The binder covers a sheet of strands on the chaperone NapD from Aggregatibacter segnis, together with neighbouring loops. The strands offer largely nonpolar side chains, and several acidic residues border them.

Target sequence: MNETEVLTMEEAKDWHVVGLVVQGKPQKIPAIRTALLAIPNTEVPTFDEKIGKIVAVMQSHDQHILLNNMESVKDIDGVITVSLIYHQQDEQSE

Starting binder, 88 residues: SKKLSKKERRILLKKLVIEITFIYIYFGEEFVKKNLPNLYNGSFAEKDGKLYLPDGNGKIIDFEEKFDKLAKDKKELRKKFRKAMKAV

Structure prediction before any mutation:
Amino acid sequence: MNETEVLTMEEAKDWHVVGLVVQGKPQKIPAIRTALLAIPNTEVPTFDEKIGKIVAVMQSHDQHILLNNMESVKDIDGVITVSLIYHQQDEQSE
Amino acid sequence: SKKLSKKERRILLKKLVIEITFIYIYFGEEFVKKNLPNLYNGSFAEKDGKLYLPDGNGKIIDFEEKFDKLAKDKKELRKKFRKAMKAV
Repeated sequence: MNETEVLTMEEAKDWHVVGLVVQGKPQKIPAIRTALLAIPNTEVPTFDEKIGKIVAVMQSHDQHILLNNMESVKDIDGVITVSLIYHQQDEQSE
Repeated sequence: SKKLSKKERRILLKKLVIEITFIYIYFGEEFVKKNLPNLYNGSFAEKDGKLYLPDGNGKIIDFEEKFDKLAKDKKELRKKFRKAMKAV
């Protein structure tokens, strides 16, 4: 049986979290933040309009979902760059 | 002593990722590599219900304490950091 049961993020065997720096036009930072928060499992702990940067955190139980969500950030209006700063995995063996 | 559940560990790992990203944005990659040299090669450690990352000499890092020392002369940056960690 290869059915994937829907598990909570806290209970999944595999789990990933990434820290992203999103660089954008200063005037667009509030709108970019709103668009980021619409992405599943994405949080914005802080941002800085003066330097045009947002700290975004994404988590996922599936690395392919995570990669797709990260790629979608590049399409947000006003985003100049998206940088992956740190990736942490927590996988339960056996 | 307390052992972390999977849920608790992942919440703390998320906080560590936020801390690292925050340090990166304001201090840059060279600063991170110098002060946290095992960040990309080390493993987290669990002690007394807390997670720590090695600091390059086999020591466990309490990121909150280390950040306060690194940013001691930047009161507004410390305030912003604390607010970010509470938003988790």

All structures and binding outcomes here are computed predictions, not measurements. Every swap is made in the binder, and each design is compared with the template, the best design so far.

## Design 1

Q: True or false: E to Q at position 19, with A to V at position 84, strengthens binding.

A: True, predicted binding improves, and this becomes the template. Position 19 has no steady target contact either way. V84, in helix 5, rests on target P45 and T46 as alanine did, perhaps filling the space better. Binder K80 trades a hydrogen bond to target T46 for a salt bridge with D48. Neither swap can be credited alone.

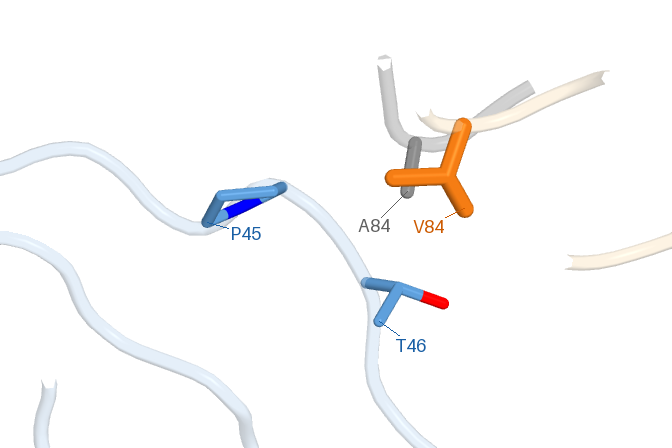
A to V at position 84 beside target P45 and T46, with the old side chain gray, the new orange and target residues blue. Only one of the repeated predictions is pictured each time, with dashes for its possible hydrogen bonds; the text counts only contacts that most of the models share.

## Design 2

Q: Is my colleague right that F to H at position 22 weakens binding?

A: Yes, the prediction agrees. F22, in helix 1, lies against target T46. Histidine adds a hydrogen bond there and reaches P45 and V55, but binder Y26 and K80 lose hydrogen bonds to the same target loop. A polar ring may suit this spot less well.

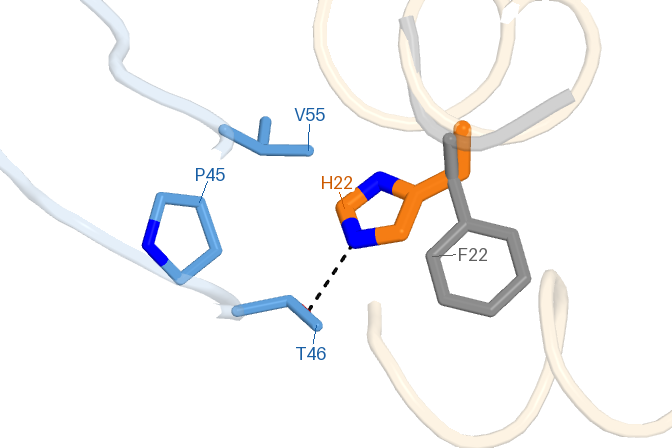
F to H at position 22, with target P45, T46 and V55.

## Design 3

Q: Does I to M at position 25 strengthen the binder's hold?

A: No, predicted binding stays roughly level, so the template stands. Isoleucine, in helix 1, touches target I51 and K53. Flexible methionine leaves I51 and spans V21, K53, I54 and V55, apparently an even trade.

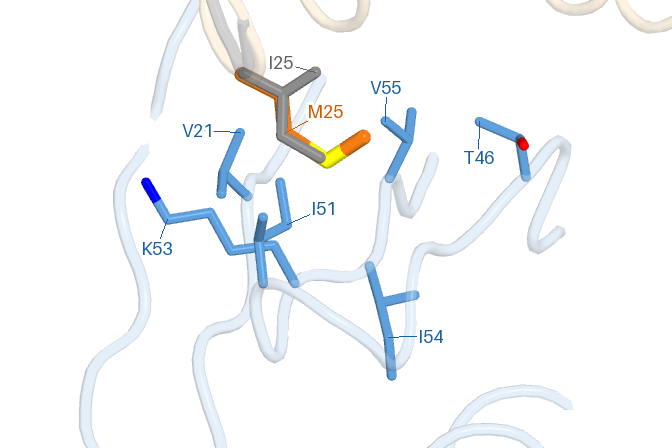
I to M at position 25, with target V21, I51, K53, I54 and V55.

## Design 4

Q: Briefly: L to M at position 39, and binding?

A: No appreciable effect is predicted, and leucine stays. In helix 3, it touches target Y86 and hydrogen-bonds to it through the backbone. Methionine shifts to I85, with a backbone bond to H87, replacing like with like.

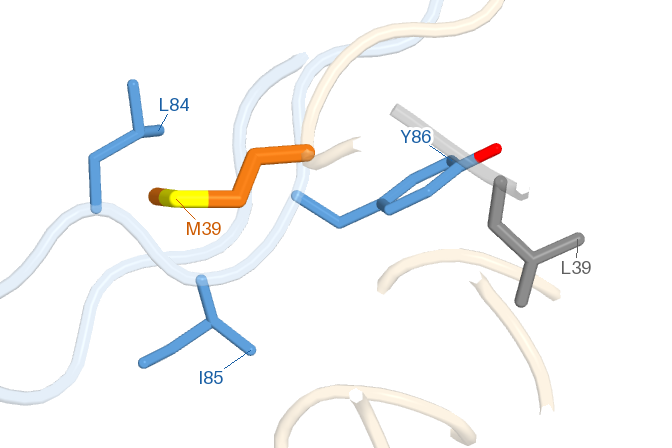
L to M at position 39, with target I85 and Y86.

## Design 5

Q: Stronger, weaker or unchanged: where do you sort I to M at position 25, I to L at 60, K to L at 66 and K to E at 69?

A: Stronger, as modelled, and all four enter the template. M25 repeats its contacts from design 3, where it made little difference alone. Loop position 60 and helix 4 positions 66 and 69 have no steady target contact, so any help from them is presumably indirect.

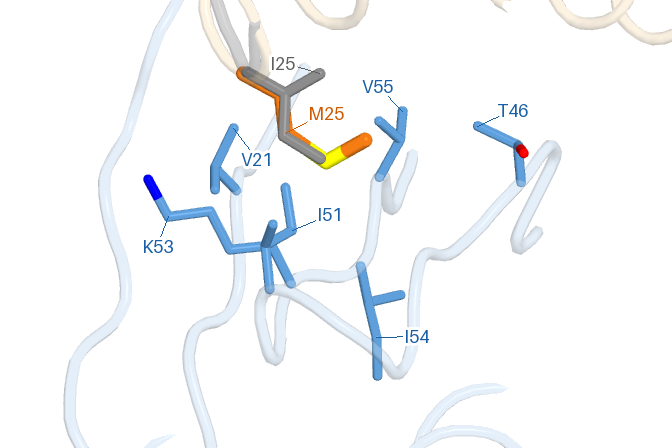
I to M at position 25, with target V21, K53, I54 and V55.

## Design 6

Q: True or false: R to L at position 10 strengthens binding.

A: False; predicted binding weakens. From helix 1, R10 hydrogen-bonds to the target backbone at M9, A12, K13 and D90 and forms a salt bridge with D90. Leucine still touches W15 and D90, but its hydrocarbon side chain can make none of those bonds, the likely cost.

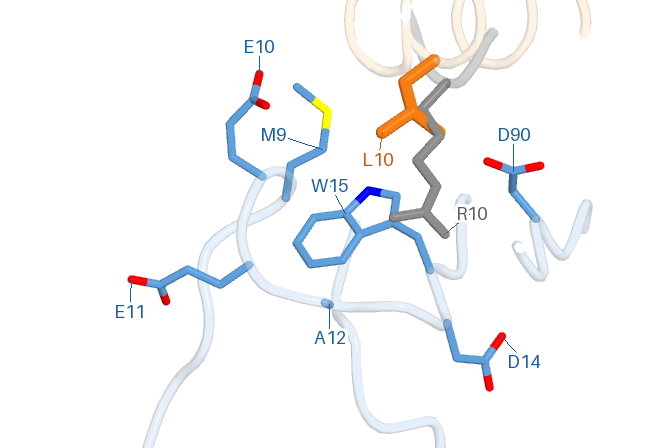
R to L at position 10, with target M9, A12, W15 and D90.

## Design 7

Q: My colleague expects poorer binding from K to R at position 6, R to H at 10, K to H at 14 and M to S at 25. Do you agree?

A: Yes, computed binding is poorer. R6 takes over some of R10's backbone bonds and bridges to target D90. However, H10 and H14 make only hydrogen bonds where salt bridges held target D90 and E43, and small S25 gives up most of methionine's packing. The blame cannot be divided.

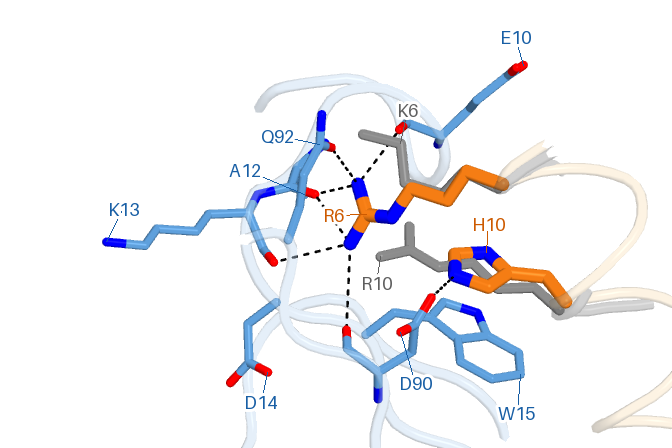
K to R at position 6 and R to H at 10, with target A12, K13, W15, D90 and Q92.

## Design 8

Q: Does I to F at position 20 tighten binding?

A: No, it is predicted to loosen it. I20, in helix 1, sits against target Y86. Phenylalanine keeps that contact and adds I85, while binder K14 leaves target V17. The larger ring may nudge the helix, though the contacts give no clear explanation.

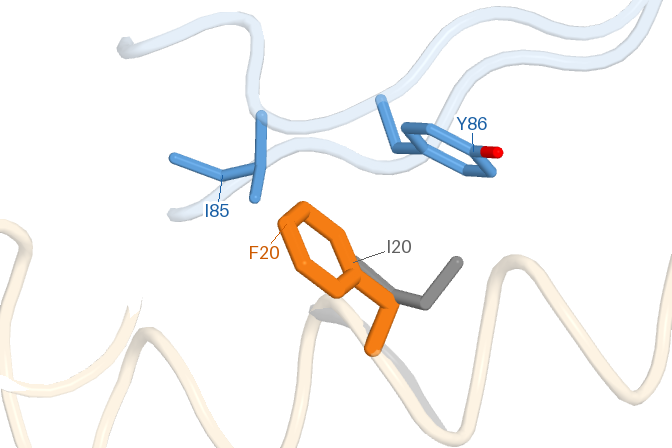
I to F at position 20, with target I85 and Y86.

## Design 9

Q: Briefly, what comes of K to R at position 7, L to E at 13, F to R at 22 and K to R at 80?

A: Predicted binding is greatly impaired. L13 lay on target W15, Q88 and D90. Glutamate hydrogen-bonds to Q88 but brings negative charge near D90, plausibly explaining why binder R9 loses its salt bridge there. R22 adds hydrogen bonds to target P45 and T46, R7 still touches E10, and R80 keeps the bridge to D48. No swap is isolated.

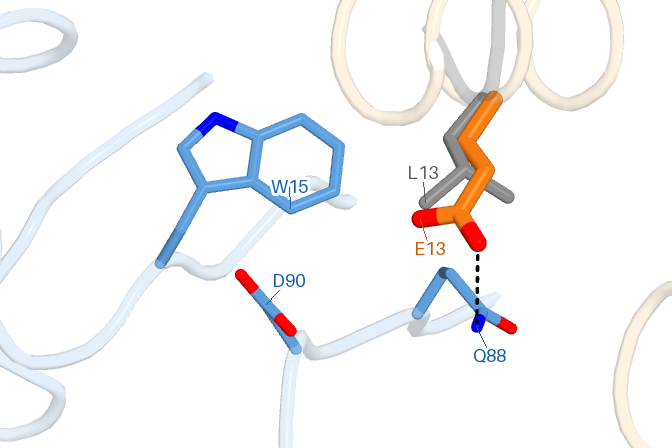
L to E at position 13, with target W15, Q88 and D90.

## Design 10

Q: Sort this as stronger, weaker or unchanged: R to K at position 10, K to F at 14, Y to D at 24 and M to I at 25.

A: Much weaker, by prediction. K10 keeps its charge, yet loses target D90 and holds the backbone only at M9. F14 cannot form a salt bridge with target E43. D24 sets a charge against nonpolar target I85, and I25 no longer reaches I54. Several losses probably add up.

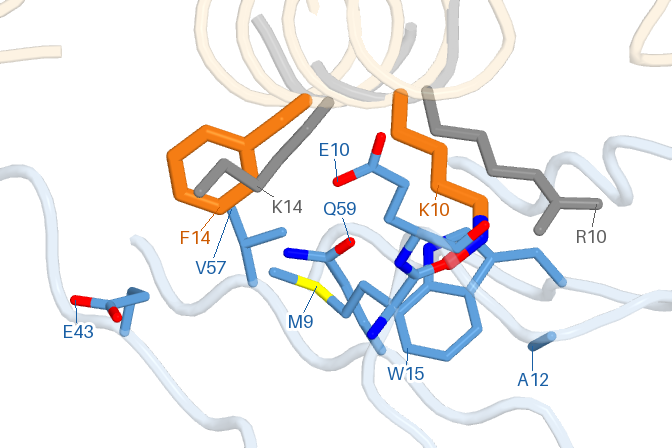
R to K at position 10 and K to F at 14, with target M9, W15, E43 and V57.

## Design 11

Q: True or false: I to F at position 20, Y to E at 24, S to T at 43 and K to H at 74 together strengthen binding.

A: False; modelled binding falls. F20, already unfavorable alone, stays on target Y86. E24 still meets target I85, probably a poorer partner for it than tyrosine's ring. Loop positions 43 and 74 make no lasting contact.

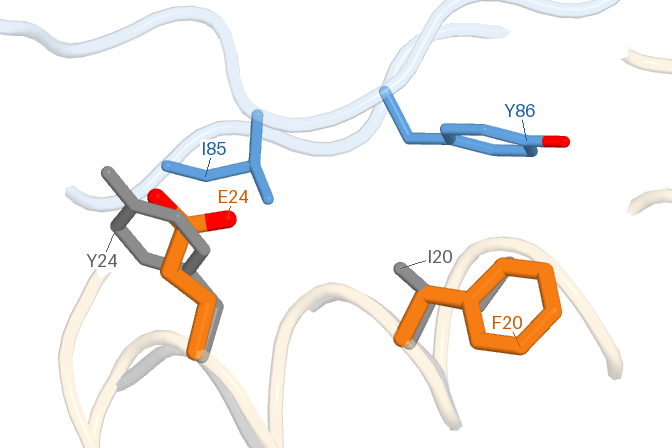
I to F at position 20 and Y to E at 24, with target I85 and Y86.

## Design 12

Q: Is my colleague correct that K to R at position 7, I to V at 18, I to M at 20 and V to I at 84 give a poorer binder?

A: Yes, poorer binding is predicted. R7 and M20 keep the old partners, and the shorter V18 still meets target P45 and V57. I84 holds target T46 but loses P45. These conservative swaps may disturb a close fit, but no culprit stands out.

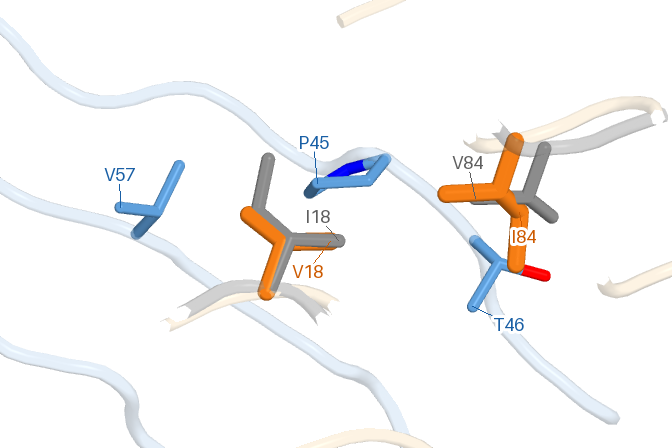
I to V at position 18 and V to I at 84, with target P45, T46 and V57.

## Design 13

Q: Does T to W at position 21 strengthen the hold on the target?

A: No, predicted binding drops sharply. T21, in helix 1, nestles against target G19, L20, V55 and I85. Tryptophan adds V21 and a hydrogen bond to G19's backbone, but binder R10 and L13 lose contacts with target D90. Glycine leaves room for a close approach, and the bulky ring probably props the helix away.

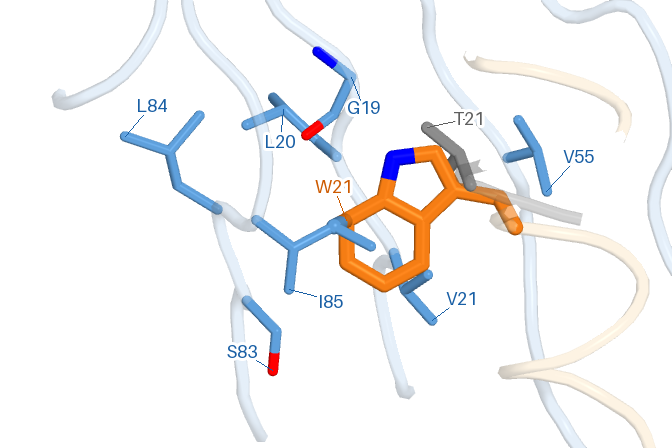
T to W at position 21, with target G19, L20, V21, V55 and I85.

## Design 14

Q: Briefly: S to A at position 43, and binding?

A: Predicted binding improves, making this the template. Neither residue steadily touches the target from this loop, and binder K14 and L39 even lose contact with target V17 and Y86, respectively. The contacts do not explain the gain.

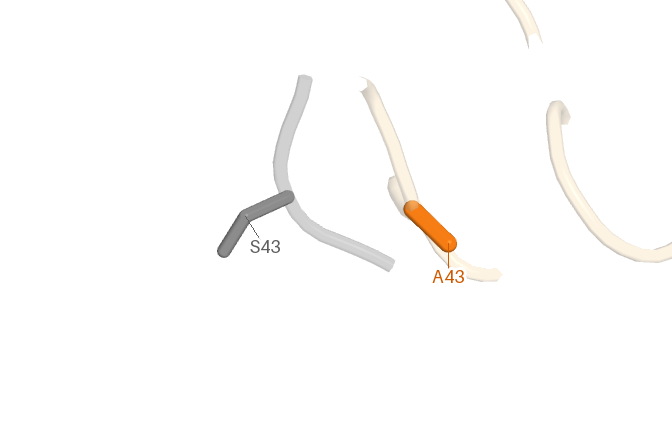
S to A at position 43, with no target residue near enough to draw.

## Design 15

Q: Which bin fits P to I at position 54: stronger, weaker or unchanged?

A: Weaker, as computed. This loop position has no steady target contact before or after, though binder K14 slips off target V57. Proline restricts the backbone, so it may help hold the binder's shape.

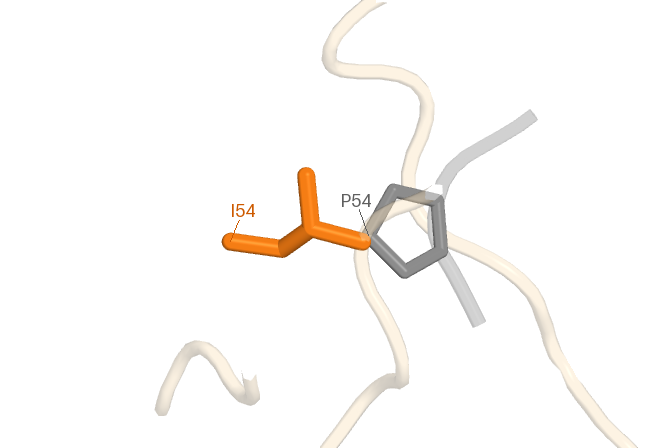
P to I at position 54, with no target residue near enough to draw.

## Design 16

Q: True or false: Y to G at position 24, with P to I at 54, strengthens binding.

A: False; weaker binding is expected. Y24 leaned on target I85, whereas glycine only grazes V21 and I85 and tends to destabilize helices. I54, still away from the target, was unfavorable alone, so glycine's share is uncertain.

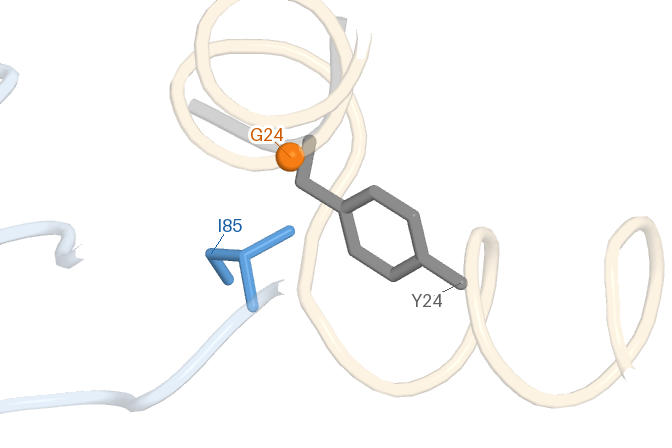
Y to G at position 24, with target I85.

## What the target wants

Design 14 is the best overall, with a confidently modelled interface and far better predicted binding than the start.

Final binder: SKKLSKKERRILLKKLVIQITFIYMYFGEEFVKKNLPNLYNGAFAEKDGKLYLPDGNGKLIDFEELFDELAKDKKELRKKFRKVMKAV

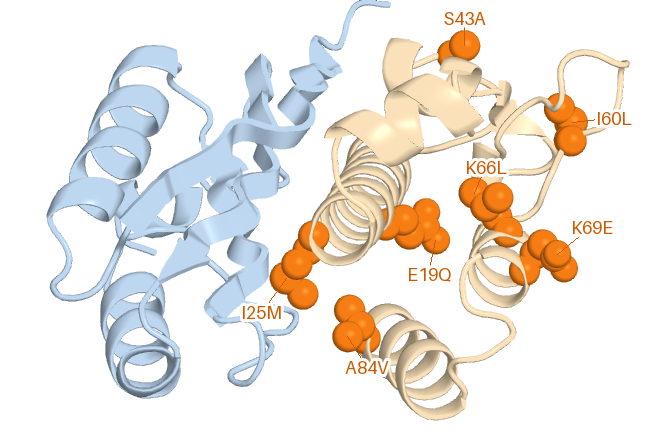
The final complex, target pale blue and binder pale orange, with side chains changed from the start as orange spheres.

Helix 1 carries most of the interface. At its charged end, the predictions favor arginine at position 10 for the target's backbone and D90, supported by binder R9, and probably lysine at 14 for target E43. Along the strands they favor small threonine at 21, isoleucine at 20, and methionine or isoleucine at 25. Binder F22 and V84 cover target T46, while Y26 and K80 hydrogen-bond to the same loop. Away from the interface, alanine at 43 and proline at 54 are preferred.

The predictions argue against large rings at binder positions 20 and 21, histidine at 22 and replacing R10. Less certainly, since these swaps came in groups, they favor keeping L13 and Y24 over acidic replacements. Extra contacts at one position are no guarantee of better predicted binding.